# Shaping a nanobody against a LytR/AlgR response regulator

An aspartate sits on a helix among valine, alanine and leucine, a negative charge in a largely nonpolar patch. It marks our site on the target, a LytR/AlgR family response regulator transcription factor from Alteromonadales.

Target sequence: MREVELKTITLKGDNKNDEINAAPHHILFIKSSDNYCEITIQEGASTSRKLLRVSLSGLLKQLPEKTIILRCHRSYAVNLQNIQHYSGNAGGLQLSLHTIDIKIPVSRSYVKVIKDALSLIPKSC

Starting nanobody: QVQLQESGGGLVQAGGSLRLSCAVSGISLDDFYMYWYRQAPGKQRELVAIIFEGNITLYADSAKGRFTISRDNTKNTVYLQMDNLKPEDTAVYYCNARILGERYWGQGTQVTVSS

A model of the two together, with the target as the first chain:
């Protein structure tokens, strides 16, 4: 097993020199607002947040296919490997993550796709 | 307008391989999540594989390591490569296109695996 120096990739924003480096499997979730994506990344026992001027769709297209990071809301994408459990409410689902005490919303229109995806992740993913 | 047509099914010996194709017209594959389902005689239709945007793929436990979903956007076609086939893989295989709120099905293609 390779040590923590896992493969990182360069994620690029819309502007020249706007880029960040991240190991895709350490990304917990992505929140978009206006012109930016805020990428929350697991770093050992803590998390970091990185900003990139890019649309959520534009960012997701840059991720490797092995990374199960799916849009679950017009403003959120989540790494399904980190989901502890989910619960429903009037707005859809709320996803709980293993490593951070934050709820990620799943809007009504994404509920079926997210449930289908979770049904194919056989363990606590 | 939207049409999905499966092909590539047939009779194959256990341990063999088949490649199913799902030709799609009336929509662009870039806009949809593409699914393969199967339905064996006397059983409920079950999800086999999904391919998401960015070519992210997920598989049912029964398919992992043996089946591969893929797509070719230039041919607007989704594939299911099935290797090391077993008699329990015998089923009608359906492709399915899902966008938010909409869902389209093909007519299915029969796969029969003899022992």

All structures and binding effects here are computed, and none is measured. Numbering runs sequentially along each chain, without an antibody numbering scheme.

The aspartate is target D116, and nanobody Y35 hydrogen-bonds to it. The nanobody's CDR2 loop covers the nonpolar patch, while CDR3 lies by target Y110, K112 and V113. Each candidate carries substitutions in the incumbent, the best design so far, and is compared with it.

## L58F

What happens when CDR2's L58 becomes phenylalanine? Predicted affinity decreases sharply. Leucine nestles against target I68, A117 and L120, whereas the candidate has no reliable modelled placement. A rigid ring may fit this space poorly.

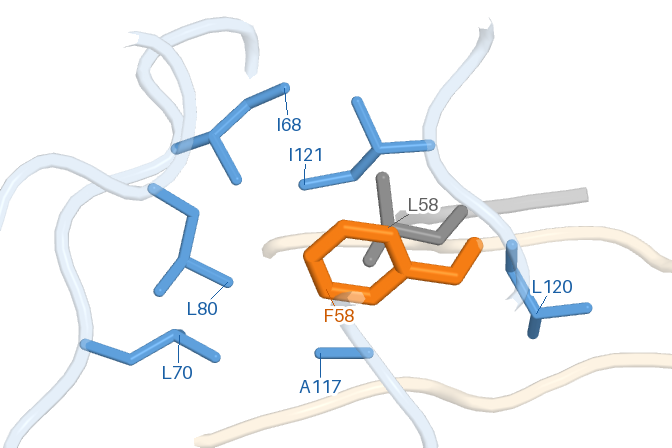
L58F near target I68, A117 and L120, with the old side chain gray, the new one orange and target residues blue. Only one of the repeated predictions is pictured each time, with dashes for its possible hydrogen bonds; the text follows the consensus of the predictions, so the two can differ.

## Y35K and T57Y

How does lysine at CDR1 position 35 fare with tyrosine at CDR2 position 57? Computed binding goes far down. Y35 hydrogen-bonds to target D116, and T57 only grazes target E65. Lysine could in principle pair with the aspartate, but no dependable complex emerges, and neither substitution can be blamed alone.

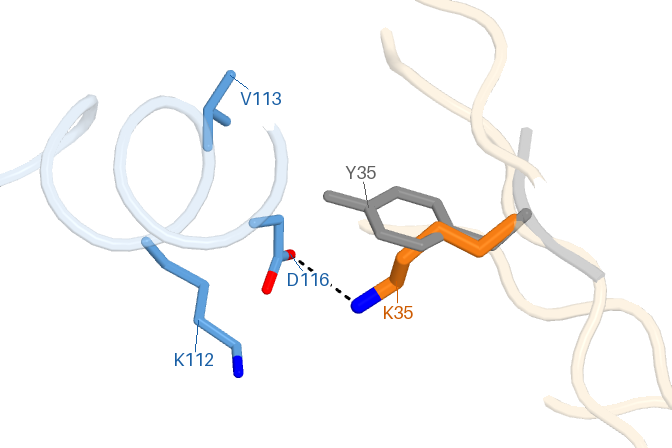
Y35K with target K112, V113 and D116.

## Y59W

What does tryptophan do at CDR2 position 59? The candidate underperforms in silico. Y59 merely brushes target L120, yet with the larger ring the docking becomes uncertain. So small a contact does not explain the loss.

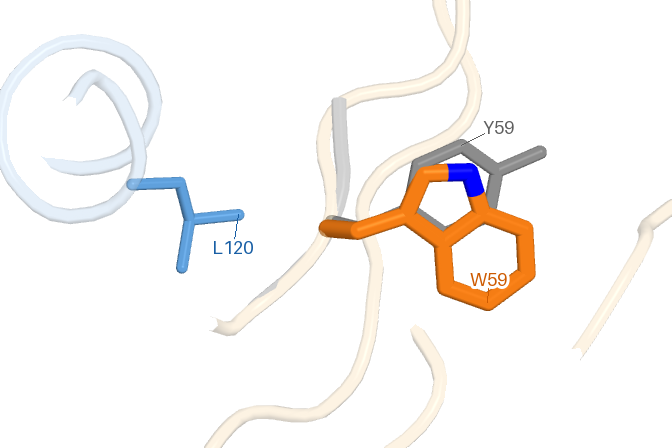
Y59W beside target L120.

## Y33N and L58F

What if asparagine at CDR1 position 33 accompanies L58F? This is a much poorer predicted binder, with no trustworthy placement. Y33 normally rests on target V113, but L58F already does comparable harm alone, so the asparagine's effect is unknown.

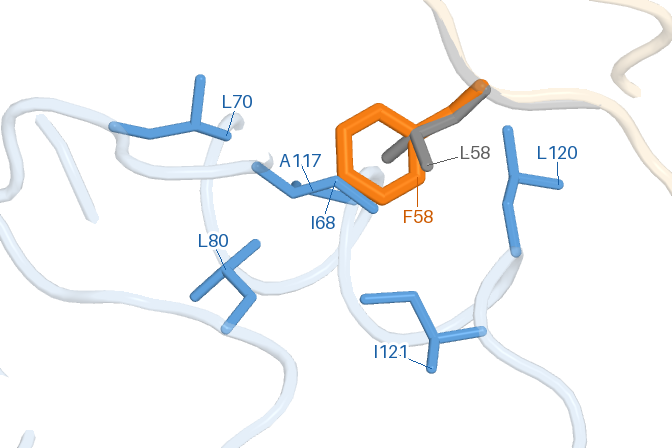
L58F, laid onto the earlier design's pose, near target I68, A117 and L120.

## Y33K and R103G

How do lysine at 33 and glycine at CDR3 position 103 perform together? Predicted affinity decreases steeply, and the binding arrangement is unresolved. The pair removes the ring on target V113 and an arginine that skims target K112. A charge may suit the valine poorly, though the effects cannot be separated.

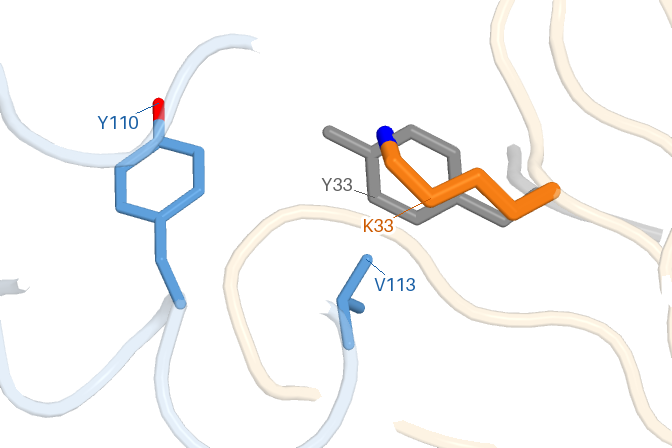
Y33K with target Y110 and V113.

## T57R

What follows from arginine alone at 57? Predicted affinity increases, and T57R enters the incumbent. Threonine hardly reaches target E65, while the longer, positive arginine forms a salt bridge with it. That pairing plausibly outweighs a new like-charge approach between nanobody R98 and target K112.

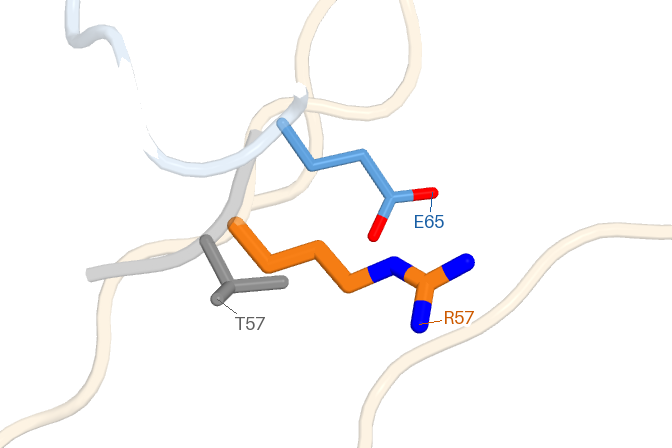
T57R beside target E65.

## Y33L

What about leucine at 33? Computed binding goes down heavily. Leucine still touches target V113, but nanobody L100 loses contact with target S109, and nanobody R98 moves away from target K112's charge. Nonpolar character seems insufficient: tyrosine's broad ring may help seat the neighbouring CDR3.

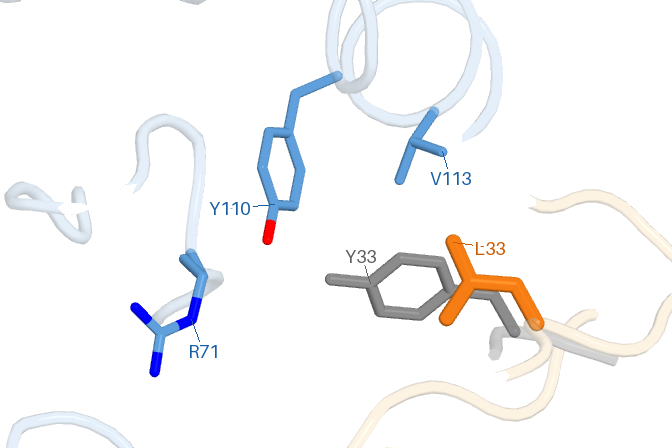
Y33L with target R71, Y110 and V113.

## I56T

How does CDR2 respond to threonine in place of I56? The candidate outperforms the incumbent in silico, so I56T is kept. Isoleucine lies against target I68 and L70. Threonine keeps the L70 contact and hydrogen-bonds to the backbone of target T67, while nanobody E53 gains a salt bridge with target R71. A small hydroxyl side chain appears to suit this border between nonpolar surface and accessible backbone.

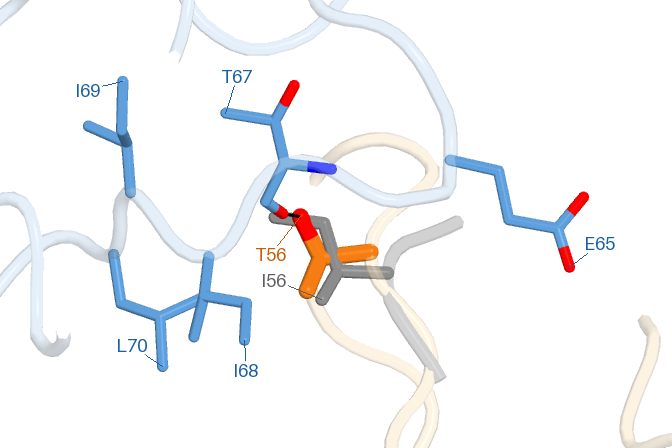
I56T with target T67, I68 and L70.

## Y35A

What happens when Y35 shrinks to alanine? The substitution is expected to reduce affinity greatly. Alanine cannot reach target D116, and the nanobody shifts. Its Y37 takes up a hydrogen bond to D116, but its I50 leaves target D116 and L120, and its F52 leaves target A117. Y35 thus seems to hold the surrounding contacts in register.

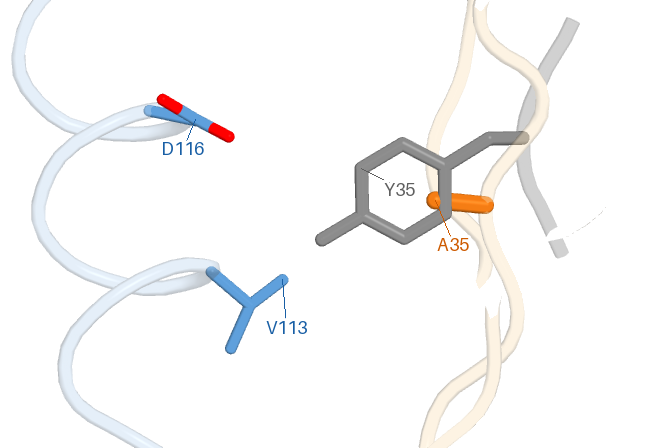
Y35A with target V113 and D116.

## N55R and R57Q

What if arginine moves to CDR2 position 55 and glutamine takes 57? The result is a poorer predicted binder. In the incumbent's current model, N55 and R57 both only graze target E65. R55 now forms a salt bridge with it and Q57 a hydrogen bond, so these apparently favourable contacts leave the decline unexplained.

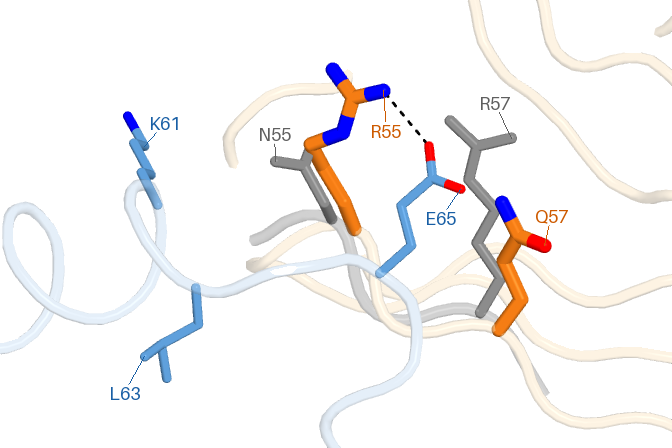
N55R and R57Q with target K61, L63 and E65.

## N55D and L58W

How does aspartate at 55 combine with tryptophan at 58? Computed binding goes down markedly, with no credible placement. Aspartate could repel target E65, and tryptophan could crowd leucine's spot among target I68, A117, L120 and I121. Crowding would agree with L58F, but either substitution may contribute.

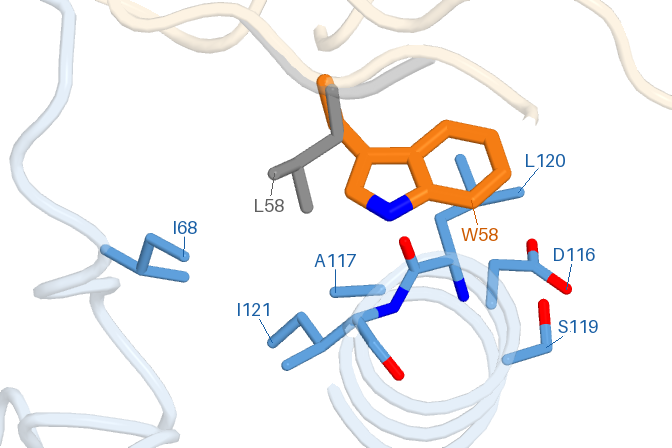
L58W, laid onto the earlier design's pose, near target I68, A117, L120 and I121.

## F52E

What does glutamate do in place of CDR2's F52? The candidate badly underperforms in silico and cannot be positioned with confidence. Phenylalanine covers target L70, V113 and A117. Burying a carboxylate against these nonpolar side chains would probably be costly.

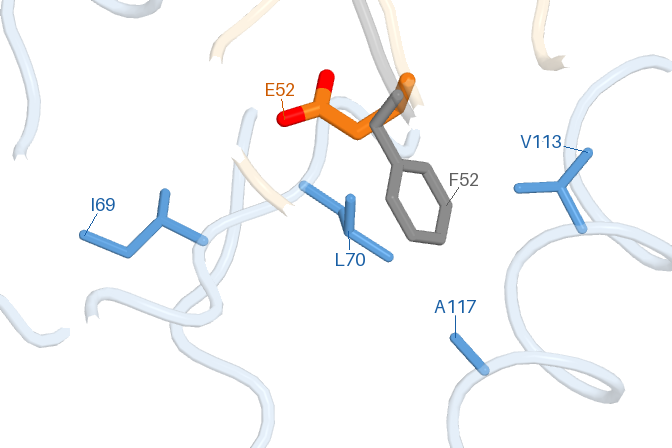
F52E with target L70, V113 and A117.

## Y59K

How does lysine fare at 59? Predicted affinity is essentially unchanged, and the incumbent stays. Like tyrosine, lysine only brushes target L120, and a new hydrogen bond from nanobody N55 to the backbone of target L63 brings no evident benefit. This peripheral position seems to accept a flexible chain more readily than tryptophan's bulk.

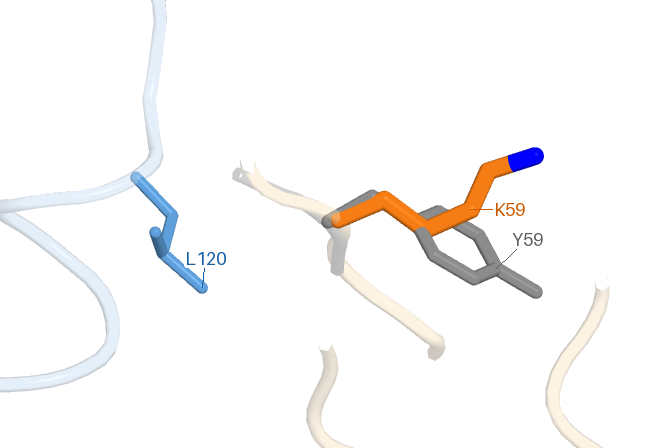
Y59K beside target L120.

## Y35R and G54S

What comes of arginine at 35 with serine at CDR2 position 54? Predicted affinity decreases drastically, and no convincing complex forms. The pair replaces the tyrosine on target D116 and a glycine skirting target L60 and K61. Arginine may lack the shape that tyrosine supplies, but serine could also disturb the loop.

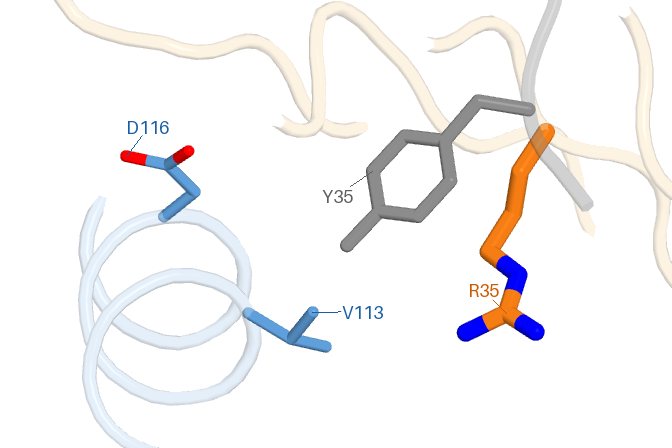
Y35R with target V113 and D116.

## F52Y

What does adding a hydroxyl to F52 do? It is expected to reduce affinity. Tyrosine retains the contacts with target L70, V113 and A117 and hydrogen-bonds to the backbone of the latter two. Nanobody E53 and N55 also gain contacts, but nanobody L58 loses target I121. As with glutamate, polarity may be costly here, even when it finds partners.

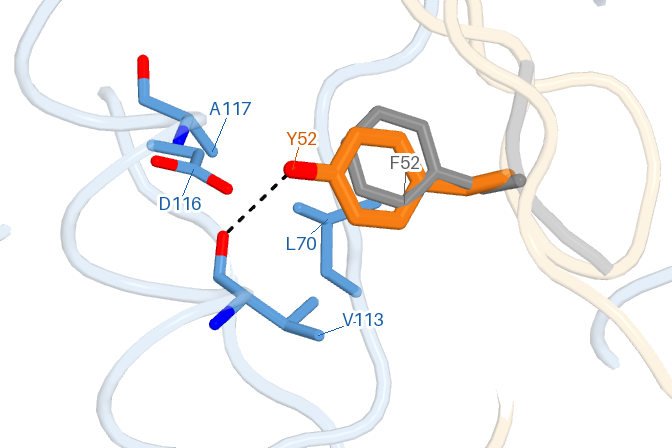
F52Y with target L70, V113 and A117.

## R98Y and G101P

How do tyrosine at 98 and proline at 101 affect CDR3? The candidate is a better predicted binder, and both substitutions join the incumbent. R98 holds a positive charge close to target K112. Tyrosine removes it, keeps contact with target V113 and lies against target S109, hydrogen-bonding to its backbone.

Salt bridges also appear from nanobody D31 to target K61 and from nanobody R103 to target D116. Like glycine, P101 has no lasting target contact, but it may stiffen the loop. The credit belongs to the pair.

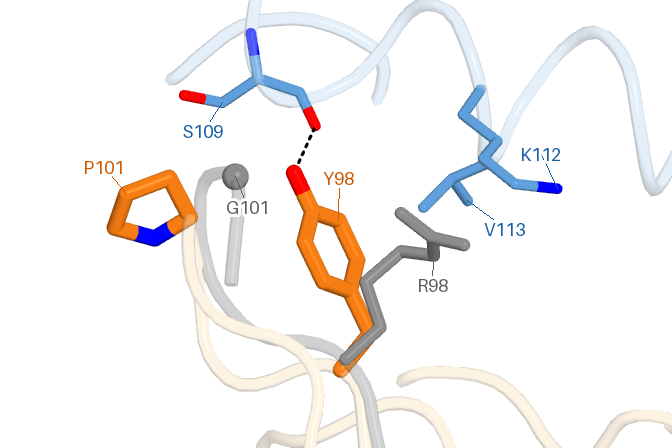
R98Y and G101P with target S109, K112 and V113.

## S28H and L100D

What about histidine at CDR1 position 28 with aspartate at CDR3 position 100? Computed binding holds about level, so neither is adopted. Position 28 makes no persistent contact either way, and D100 keeps leucine's contact with target S109 but loses Y110. Nanobody Y98 trades target V113 and its S109 hydrogen bond for contact with K112, and nanobody D31's salt bridge disappears. This edge of the interface appears able to rearrange at little cost.

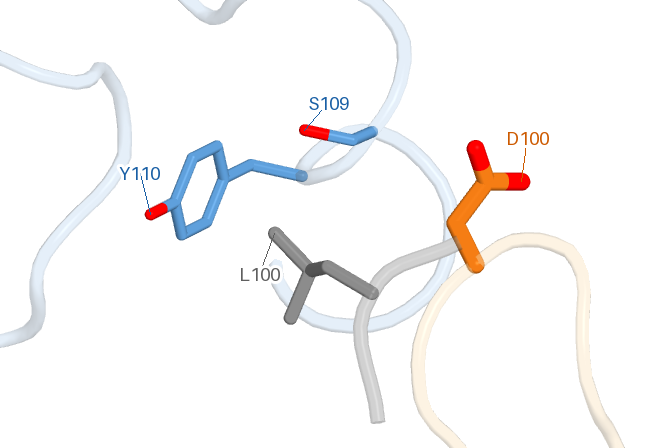
L100D with target S109 and Y110.

## The resulting design

The best design overall carries I56T, T57R, R98Y and G101P. It far outperforms the starting nanobody in silico, and its interface is predicted with confidence.

Final nanobody: QVQLQESGGGLVQAGGSLRLSCAVSGISLDDFYMYWYRQAPGKQRELVAIIFEGNTRLYADSAKGRFTISRDNTKNTVYLQMDNLKPEDTAVYYCNAYILPERYWGQGTQVTVSS

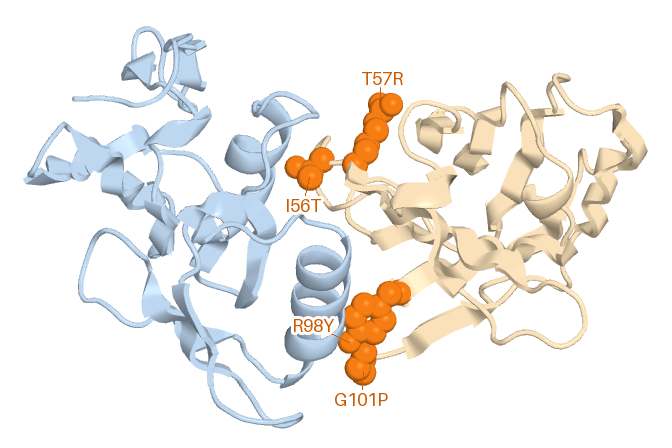
The whole final complex, with the target pale blue, the nanobody pale orange and side chains that differ from the start as orange spheres.

## What this target wants from a binder

At the centre, the predictions favor tyrosine at nanobody position 35 to hydrogen-bond with target D116, and tyrosine at 33 over target Y110 and V113. They favor phenylalanine at 52 against target L70, V113 and A117, and leucine at 58 among target I68, A117, L120 and I121. Nanobody L47 and I50 complete the cover of target L120, though neither is varied here.

Around the rim, they favor threonine at nanobody position 56 for the backbone of target T67, and arginine at 57 near target E65. In CDR3 they favor Y98 together with P101, with the neutral ring beside target S109 and V113.

The predictions argue against polar groups at nanobody position 52, aromatic bulk at 58, tryptophan at 59, and giving up either CDR1 tyrosine at the interface. Extra hydrogen bonds or salt bridges do not by themselves ensure higher predicted affinity. The favored designs add them at the rim while leaving the core intact.